The target is an acyl carrier protein from Saccharothrix.

Target sequence: MSVEIVNAISTVIRELIPEYEGDIDLSSNFEEMGVDSLSRVDLVVALEREFSVTIPDSVLAELTTVGDLVAFVESAETAGSVAR

Starting antibody Fv, with VH and VL each numbered sequentially: VH: QVQLQESGPGLVKPSETLSLTCTVSGGSVGSKFLIWGWIRQPPGKGLEWIGSIFYNGSTNYNPSLKSRVTISVDTSKNQFSLKMNSMTAADTAVYYCARLGIQEIPETDTLRPSRVAYWGQGTLVTVSS VL: QSALTQPPSVSGAPGQRVAISCTGSSANIGAGNNVHWYQQLPRTAPKLLIYGNSNRPSGVPDRFSGSQSGTSASLVITGLQPEDEADYFCQSYDNSINGLVFGTGTKVTVL

Structure prediction before any mutation:
């Protein structure tokens, strides 16, 4: 699960920020990689679709590293949940 | 893979305080968006949620136990702990530490625990009569 | 009370279908909160069997299925096997205690 999520994140970041040439791992910082707020929204939407999760705006605002996003996606409910 | 292991005394005298520790491996107890919990099971009986602690230190406790329960995190040891005061024979149970799932609440833009994703091995605590 | 109600026991012969009910209230299942199921083999920790009402984790056979309606949920085991003999617990979130609530447990016996 974690490897699949990291790989999905890496794929999307390479598409959004093609000039970034560094490694992408759990410690990677979004700001340092040049992933701005708009790019973070695109990234989150891609993960929501692939892993069938909902990533709320409050979580999006707290994301600092790839590891933060991986932890949330692994722990979240699936999209099969009834909306409140 | 995340693994959870409880440690602590198997025998506690009546009126004394139980202290249990859960050691986390394969992950960090302090990682954002993780929720840790304690659950117990009296012998031959059902499961009871004791309480939860979020990565940010926020806690929720079962109201029936709240007055005597404290859950805390020690990031330097990669552990979280349960302290339960004033033990009685009714508190004799297998105690499980756990990692909980997360559910988002849109109306309040907050997170809450959902499922029990990972269970510890469990440790029997007997309160001497 | 904060417990979900389950029958104490159910039984079936190998190959048969058994169903386990889980009855809550308007504070938990009836509020639209998801139901999860755990299997507890003798002398072991519980293991997640069904989550989010009907989803199976990897490694759980498709003969286990879950559903939810109103204030109740159901776990169904088809093609009952001897290794399914265990205790089964449902679980939800209870808005009145702001926390987790478990069912009373059901022992499945394979005849």

All structures and binding outcomes here are computer predictions, not laboratory measurements.

What does VL G52→Q, in CDR-L2, do to the starting design? Predicted affinity is about the same. The glycine only grazes target E77, whereas glutamine rests against E77 and T78 and hydrogen-bonds to T78, including its backbone. These added contacts bring no clear benefit, so the starting design remains the template, the best design so far and the basis for the next round.

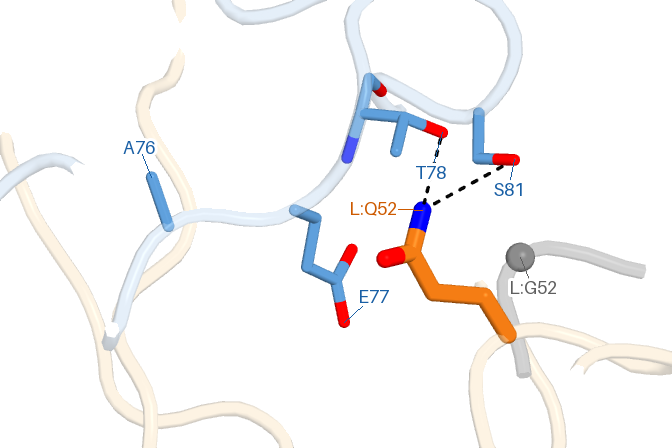
VL G52→Q is shown near target E77 and T78, with the old side chain in gray, the new one in orange and target residues in blue. Only one of the repeated predictions is pictured each time, with dashes for its possible hydrogen bonds; the text follows the consensus of the predictions, so the two can differ.

How does VH F33→Y fare in CDR-H1? It lowers predicted affinity. The phenylalanine sits against target V59, E62, L63, D68 and F72, a patch with a hydrophobic core. The tyrosine variant cannot be placed reliably, so its contacts are unknown, but the patch may have no room or partner for an added hydroxyl. F33 stays.

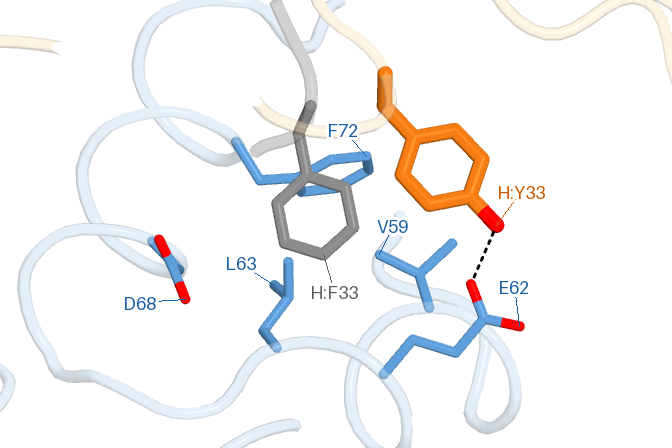
VH F33→Y is shown with target V59, E62, L63, D68 and F72.

Suppose VH K32→Y in CDR-H1 is paired with VL N34→V in CDR-L1: what follows? Predicted affinity is lower. VH K32 forms a salt bridge with target D68 and hydrogen bonds to T64 and the E62 backbone, while VL N34 hydrogen-bonds to target E77. The variant's binding position is uncertain. Losing a positive charge and a hydrogen-bond donor on this acidic surface is a plausible cause, though the two effects cannot be separated. Neither replacement is kept.

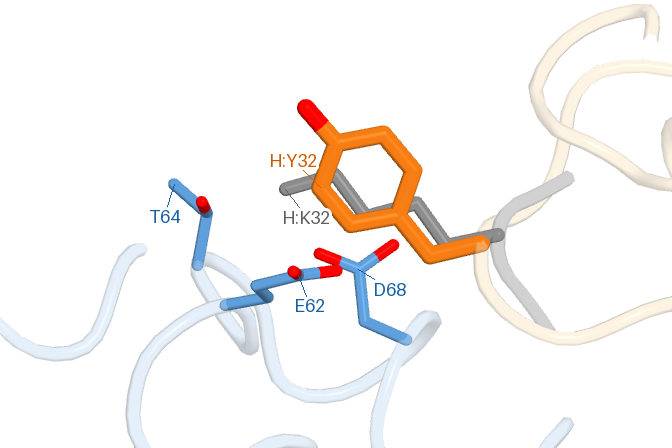
VH K32→Y is shown with target E62, T64 and D68.

What comes of combining VH S31→Y in CDR-H1 with VH A117→I in CDR-H3? The pair gives higher predicted affinity. Neither original residue touches the target consistently. Now the tyrosine lies against target G67 and A71, whose small size leaves room for a ring on the helix, and the isoleucine meets S75. Hydrogen bonds also appear from the VH K32 backbone to target D68, from VH R99 to the target A71 backbone, and from VH Y118 to target E74. Fuller coverage of this helix probably helps, although this round cannot divide the credit. Both replacements enter the template.

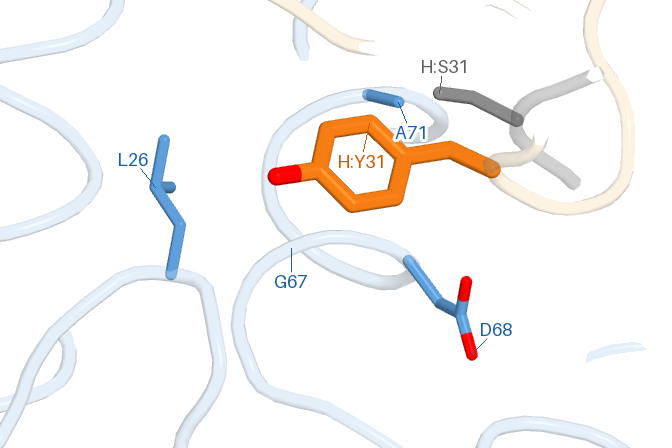
VH S31→Y is shown with target G67, D68 and A71.

Does VL Y51→K, in the framework, make a difference? Predicted affinity hardly moves. The tyrosine both leans on target T78 and hydrogen-bonds to it, and lysine retains just the bond. The ring's packing therefore seems to matter little. The template keeps Y51.

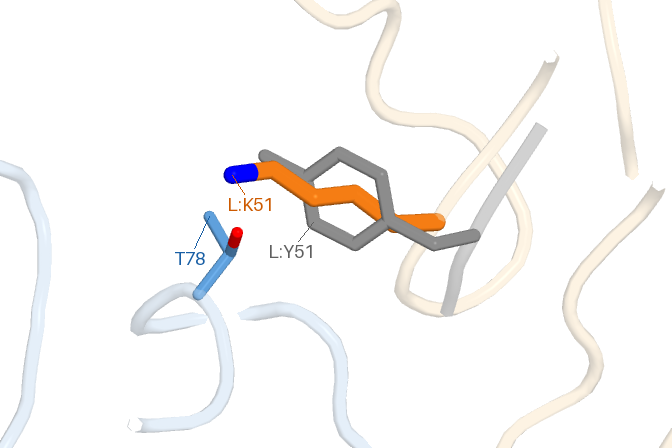
VL Y51→K is shown with target T78.

What happens when VH Y31→G and VH F33→L are made together in CDR-H1? Predicted affinity is much lower. The template's two rings cover target G67 and A71 on one side and V59, E62, L63 and F72 on the other. No dependable placement emerges for the variant. Removing one side chain and shrinking the other probably takes away much of the loop's packing, with each one's share unknown. Both rings stay.

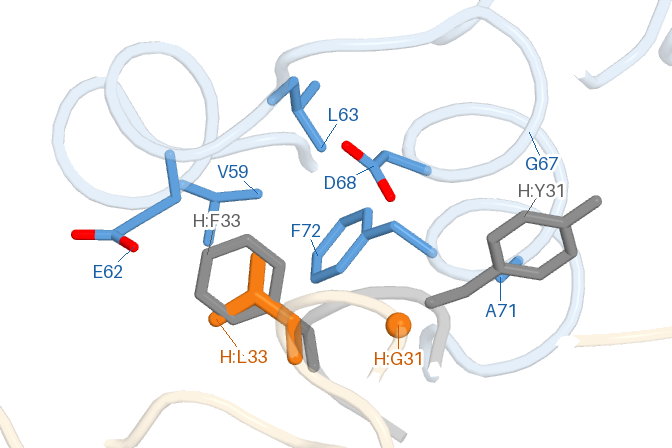
VH Y31→G and VH F33→L are shown with target V59, L63, G67, A71 and F72.

What is the effect of VH K32→H? The result is lower predicted affinity. Histidine preserves the contacts with target D68 and the E62 backbone but lacks lysine's hydrogen bond to T64. Elsewhere, VH Q103 leaves target E77, while VH F33 gains contact with target D68 and VL N55 bonds to target T78. Shorter and mostly uncharged, histidine probably suits this acidic spot less well. K32 is retained.

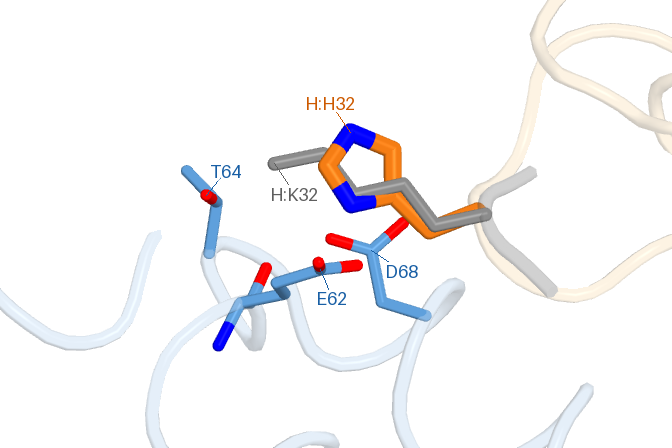
VH K32→H is shown with target E62, T64 and D68.

Where does VH Y55→L, in CDR-H2, leave the design? Predicted affinity is essentially unchanged. In this template the tyrosine only brushes target E62. Leucine makes no lasting contact, and VH Y31 picks up target D68. Position 55 appears peripheral, and the template stays as it is.

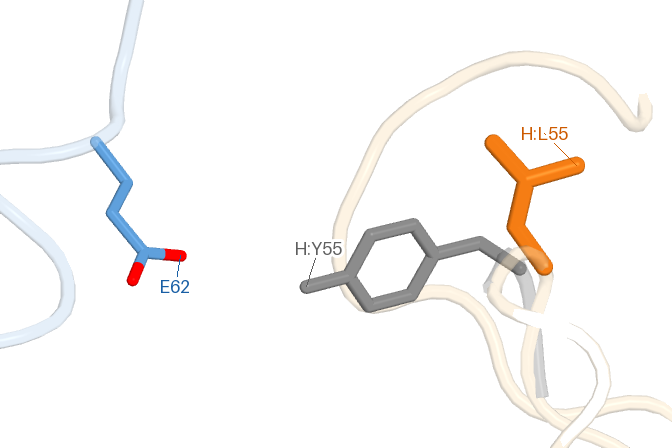
VH Y55→L is shown with target E62.

And what about VH K32→S? Predicted affinity comes out lower. Serine holds only the main-chain hydrogen bond to target D68, which needs no particular side chain. The packing on D68 and the bonds to target T64 and the E62 backbone disappear. Together with the histidine result, this suggests that lysine's reach and charged tip both have value, and it stays.

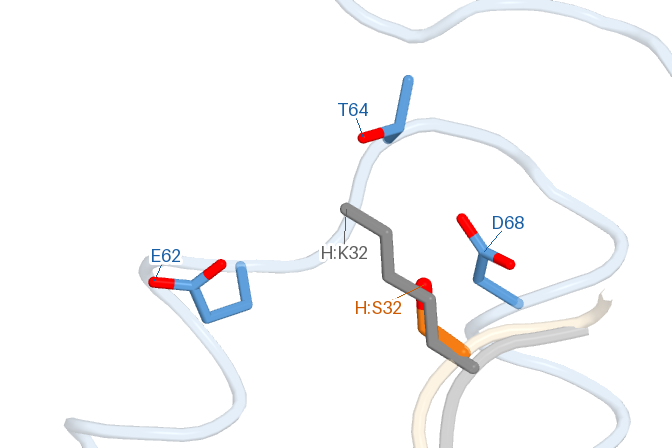
VH K32→S is shown with target E62, T64 and D68.

How does the design respond to VH Y31→V? Its predicted affinity is lower. Where tyrosine lies on target G67 and A71, valine just skims G67, D68 and A71. Hydrophobicity alone seems insufficient without the size to reach the helix. This single replacement shows that Y31 contributes in its own right, and it is kept.

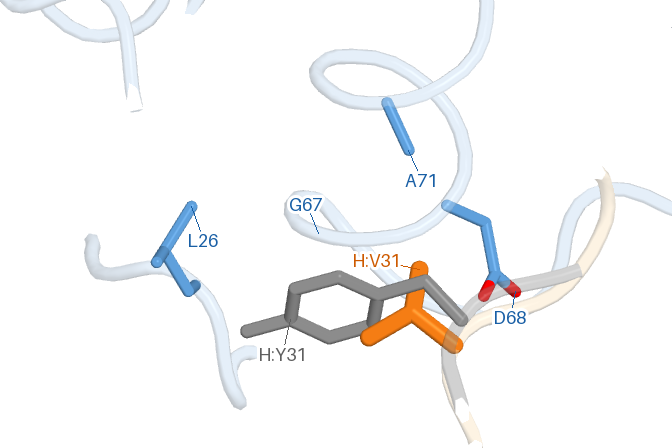
VH Y31→V is shown with target G67, D68 and A71.

What does VH E104→Y bring to CDR-H3? Predicted affinity is higher. Both residues sit against P56 in a target loop, so the explanation may lie in the quality of that contact. Aromatic rings stack well on proline, and the replacement also removes a negative charge facing an acidic protein. Y104 joins the template.

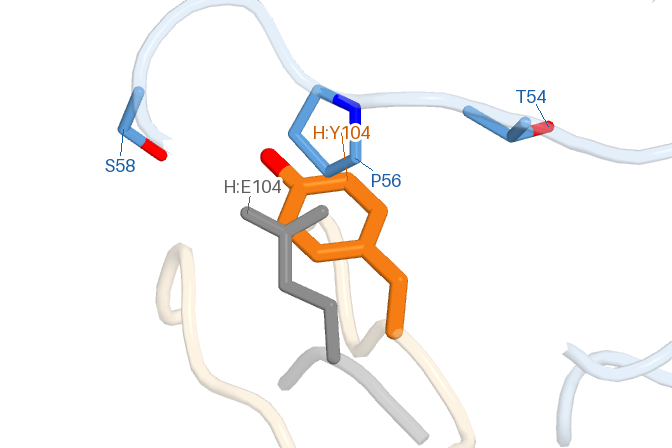
VH E104→Y is shown with target T54, P56 and S58.

Next comes VH Y31→D, with what result? Predicted affinity ends up lower. The tyrosine now covers target G67, D68 and A71, whereas aspartate has no stable contact and may be repelled by D68. Neighbors rearrange: VH K32 swaps its backbone bond to target D68 for a salt bridge, and VH Y55 bonds to target E62, but VH Y118 and VL Y51 lose packing on target E74 and T78, respectively. As with valine, a short side chain seems unable to stand in for the ring. Y31 remains.

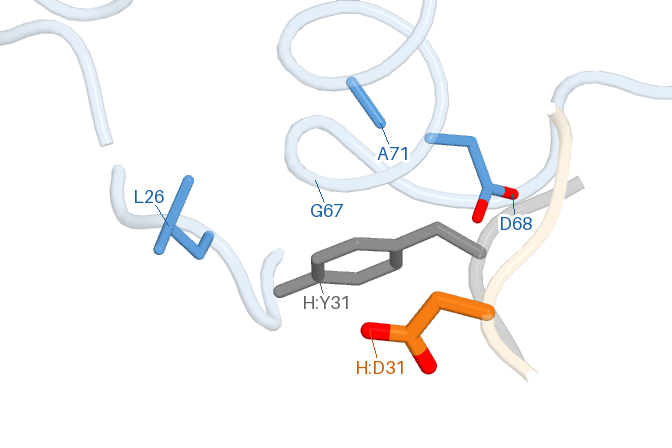
VH Y31→D is shown with target G67, D68 and A71.

How do VH L34→D in CDR-H1 and VH I117→Y in CDR-H3 perform together? They give a far lower predicted affinity. Leucine sits against target A71, which aspartate scarcely reaches, and position 117 shifts from target S75 to E74. Despite some new contacts elsewhere, VH Y31 loses target A71, VH R99 loses its bond to target S75, and VH Y118 loses its packing on target E74. A charge at a nonpolar contact, a bulky ring crowding its neighbors, or both could be responsible. Both replacements are discarded.

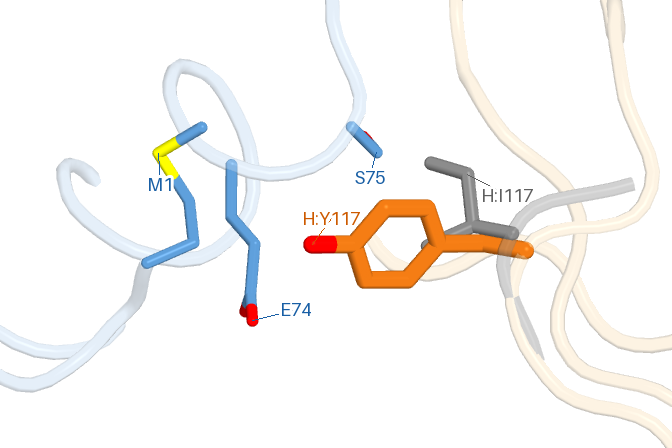
VH I117→Y is shown with target E74 and S75.

What does VL G52→Q do on the present template? This time predicted affinity is higher. Glycine only just meets target S81, while glutamine again lies against target E77 and hydrogen-bonds to T78, backbone included. VH S114 gives up a bond to target E77, and VL Y51 its packing on target T78. The glutamine's contacts resemble those of the first round, so they do not explain the different outcome; the intervening VH replacements may alter their worth. Q52 is carried forward.

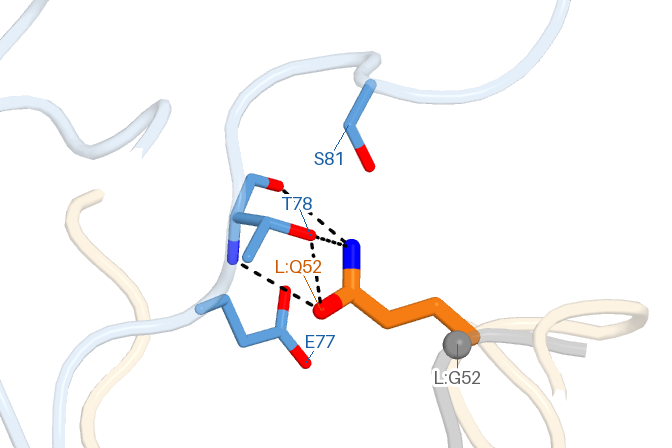
VL G52→Q is shown with target E77, T78 and S81.

What follows from VH L111→M in CDR-H3? Lower predicted affinity. Both side chains contact target F72, and VH R99 even gains a bond to the target A71 backbone. The contacts do not account for the loss, though flexible methionine may fit the ring less snugly than branched leucine. L111 is kept.

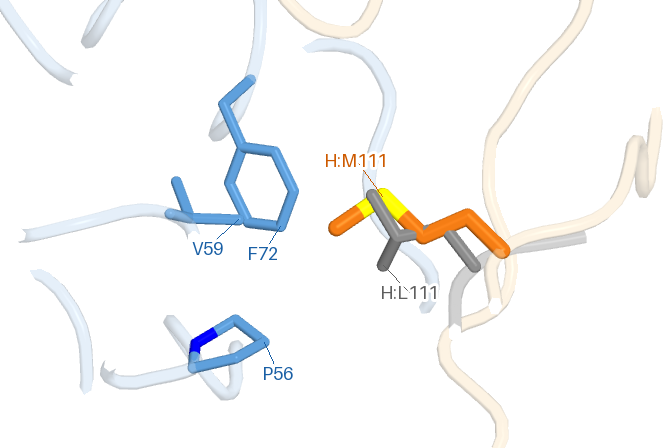
VH L111→M is shown with target P56, V59 and F72.

What if VH L111→M is accompanied by VL N55→K in CDR-L2? Predicted affinity is again lower than the template's. Methionine now touches target V59 as well as F72, and the same VH R99 bond appears. The asparagine is in marginal contact with target T78 and S81, and lysine finds no regular partner. Since methionine is unfavorable alone, it may explain the loss here too. Neither replacement is adopted.

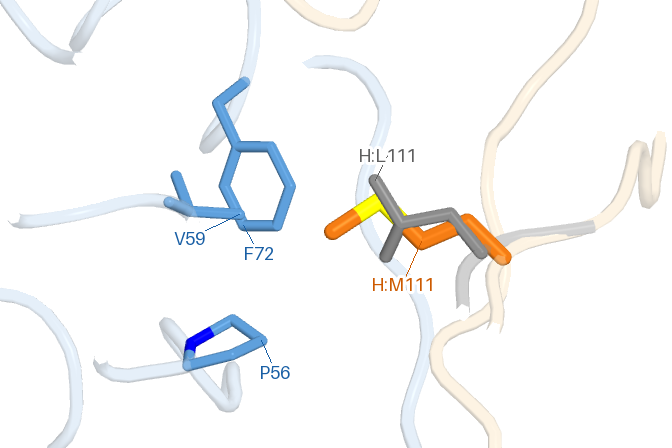
VH L111→M is shown with target P56, V59 and F72.

The best design overall carries VH S31→Y, VH E104→Y, VH A117→I and VL G52→Q. Its interface is modelled with confidence, and its predicted affinity is much higher than that of the starting design.

Final sequences: VH: QVQLQESGPGLVKPSETLSLTCTVSGGSVGYKFLIWGWIRQPPGKGLEWIGSIFYNGSTNYNPSLKSRVTISVDTSKNQFSLKMNSMTAADTAVYYCARLGIQYIPETDTLRPSRVIYWGQGTLVTVSS VL: QSALTQPPSVSGAPGQRVAISCTGSSANIGAGNNVHWYQQLPRTAPKLLIYQNSNRPSGVPDRFSGSQSGTSASLVITGLQPEDEADYFCQSYDNSINGLVFGTGTKVTVL

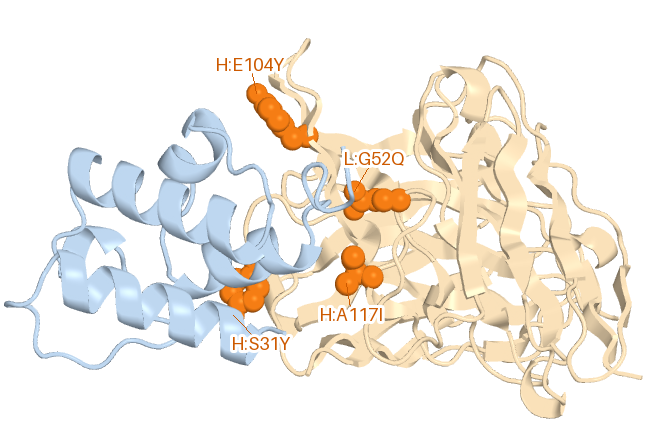
The whole final complex is shown with the target in pale blue, the binder in pale orange and side chains that differ from the start as orange spheres.

For this target, the predictions favor close packing along the helix that carries G67 to S75 and on the neighboring V59 and L63. That means a large aromatic residue at VH 31 over target G67 and A71, phenylalanine at VH 33 in the hydrophobic patch, and leucine at VH 111 against target F72. Leucine at VH 34 and isoleucine at VH 117 accompany this packing, though neither is tested alone. Tyrosine at VH 104 is favored over glutamate beside target T54 and P56.

Around that core, the predictions favor polar side chains with reach: lysine at VH 32 for target E62, T64 and D68, and, with the VH replacements in place, glutamine at VL 52 for target E77 and T78. VH R99 and Y118 engage target E74, and VL N34 bonds to target E77, although their individual worth is not established. VH 55 and VL 51 tolerate the replacements tried.

The predictions argue against small or acidic residues at VH 31, shorter side chains at VH 32, an added hydroxyl at VH 33, methionine at VH 111, and the combination of aspartate at VH 34 with tyrosine at VH 117.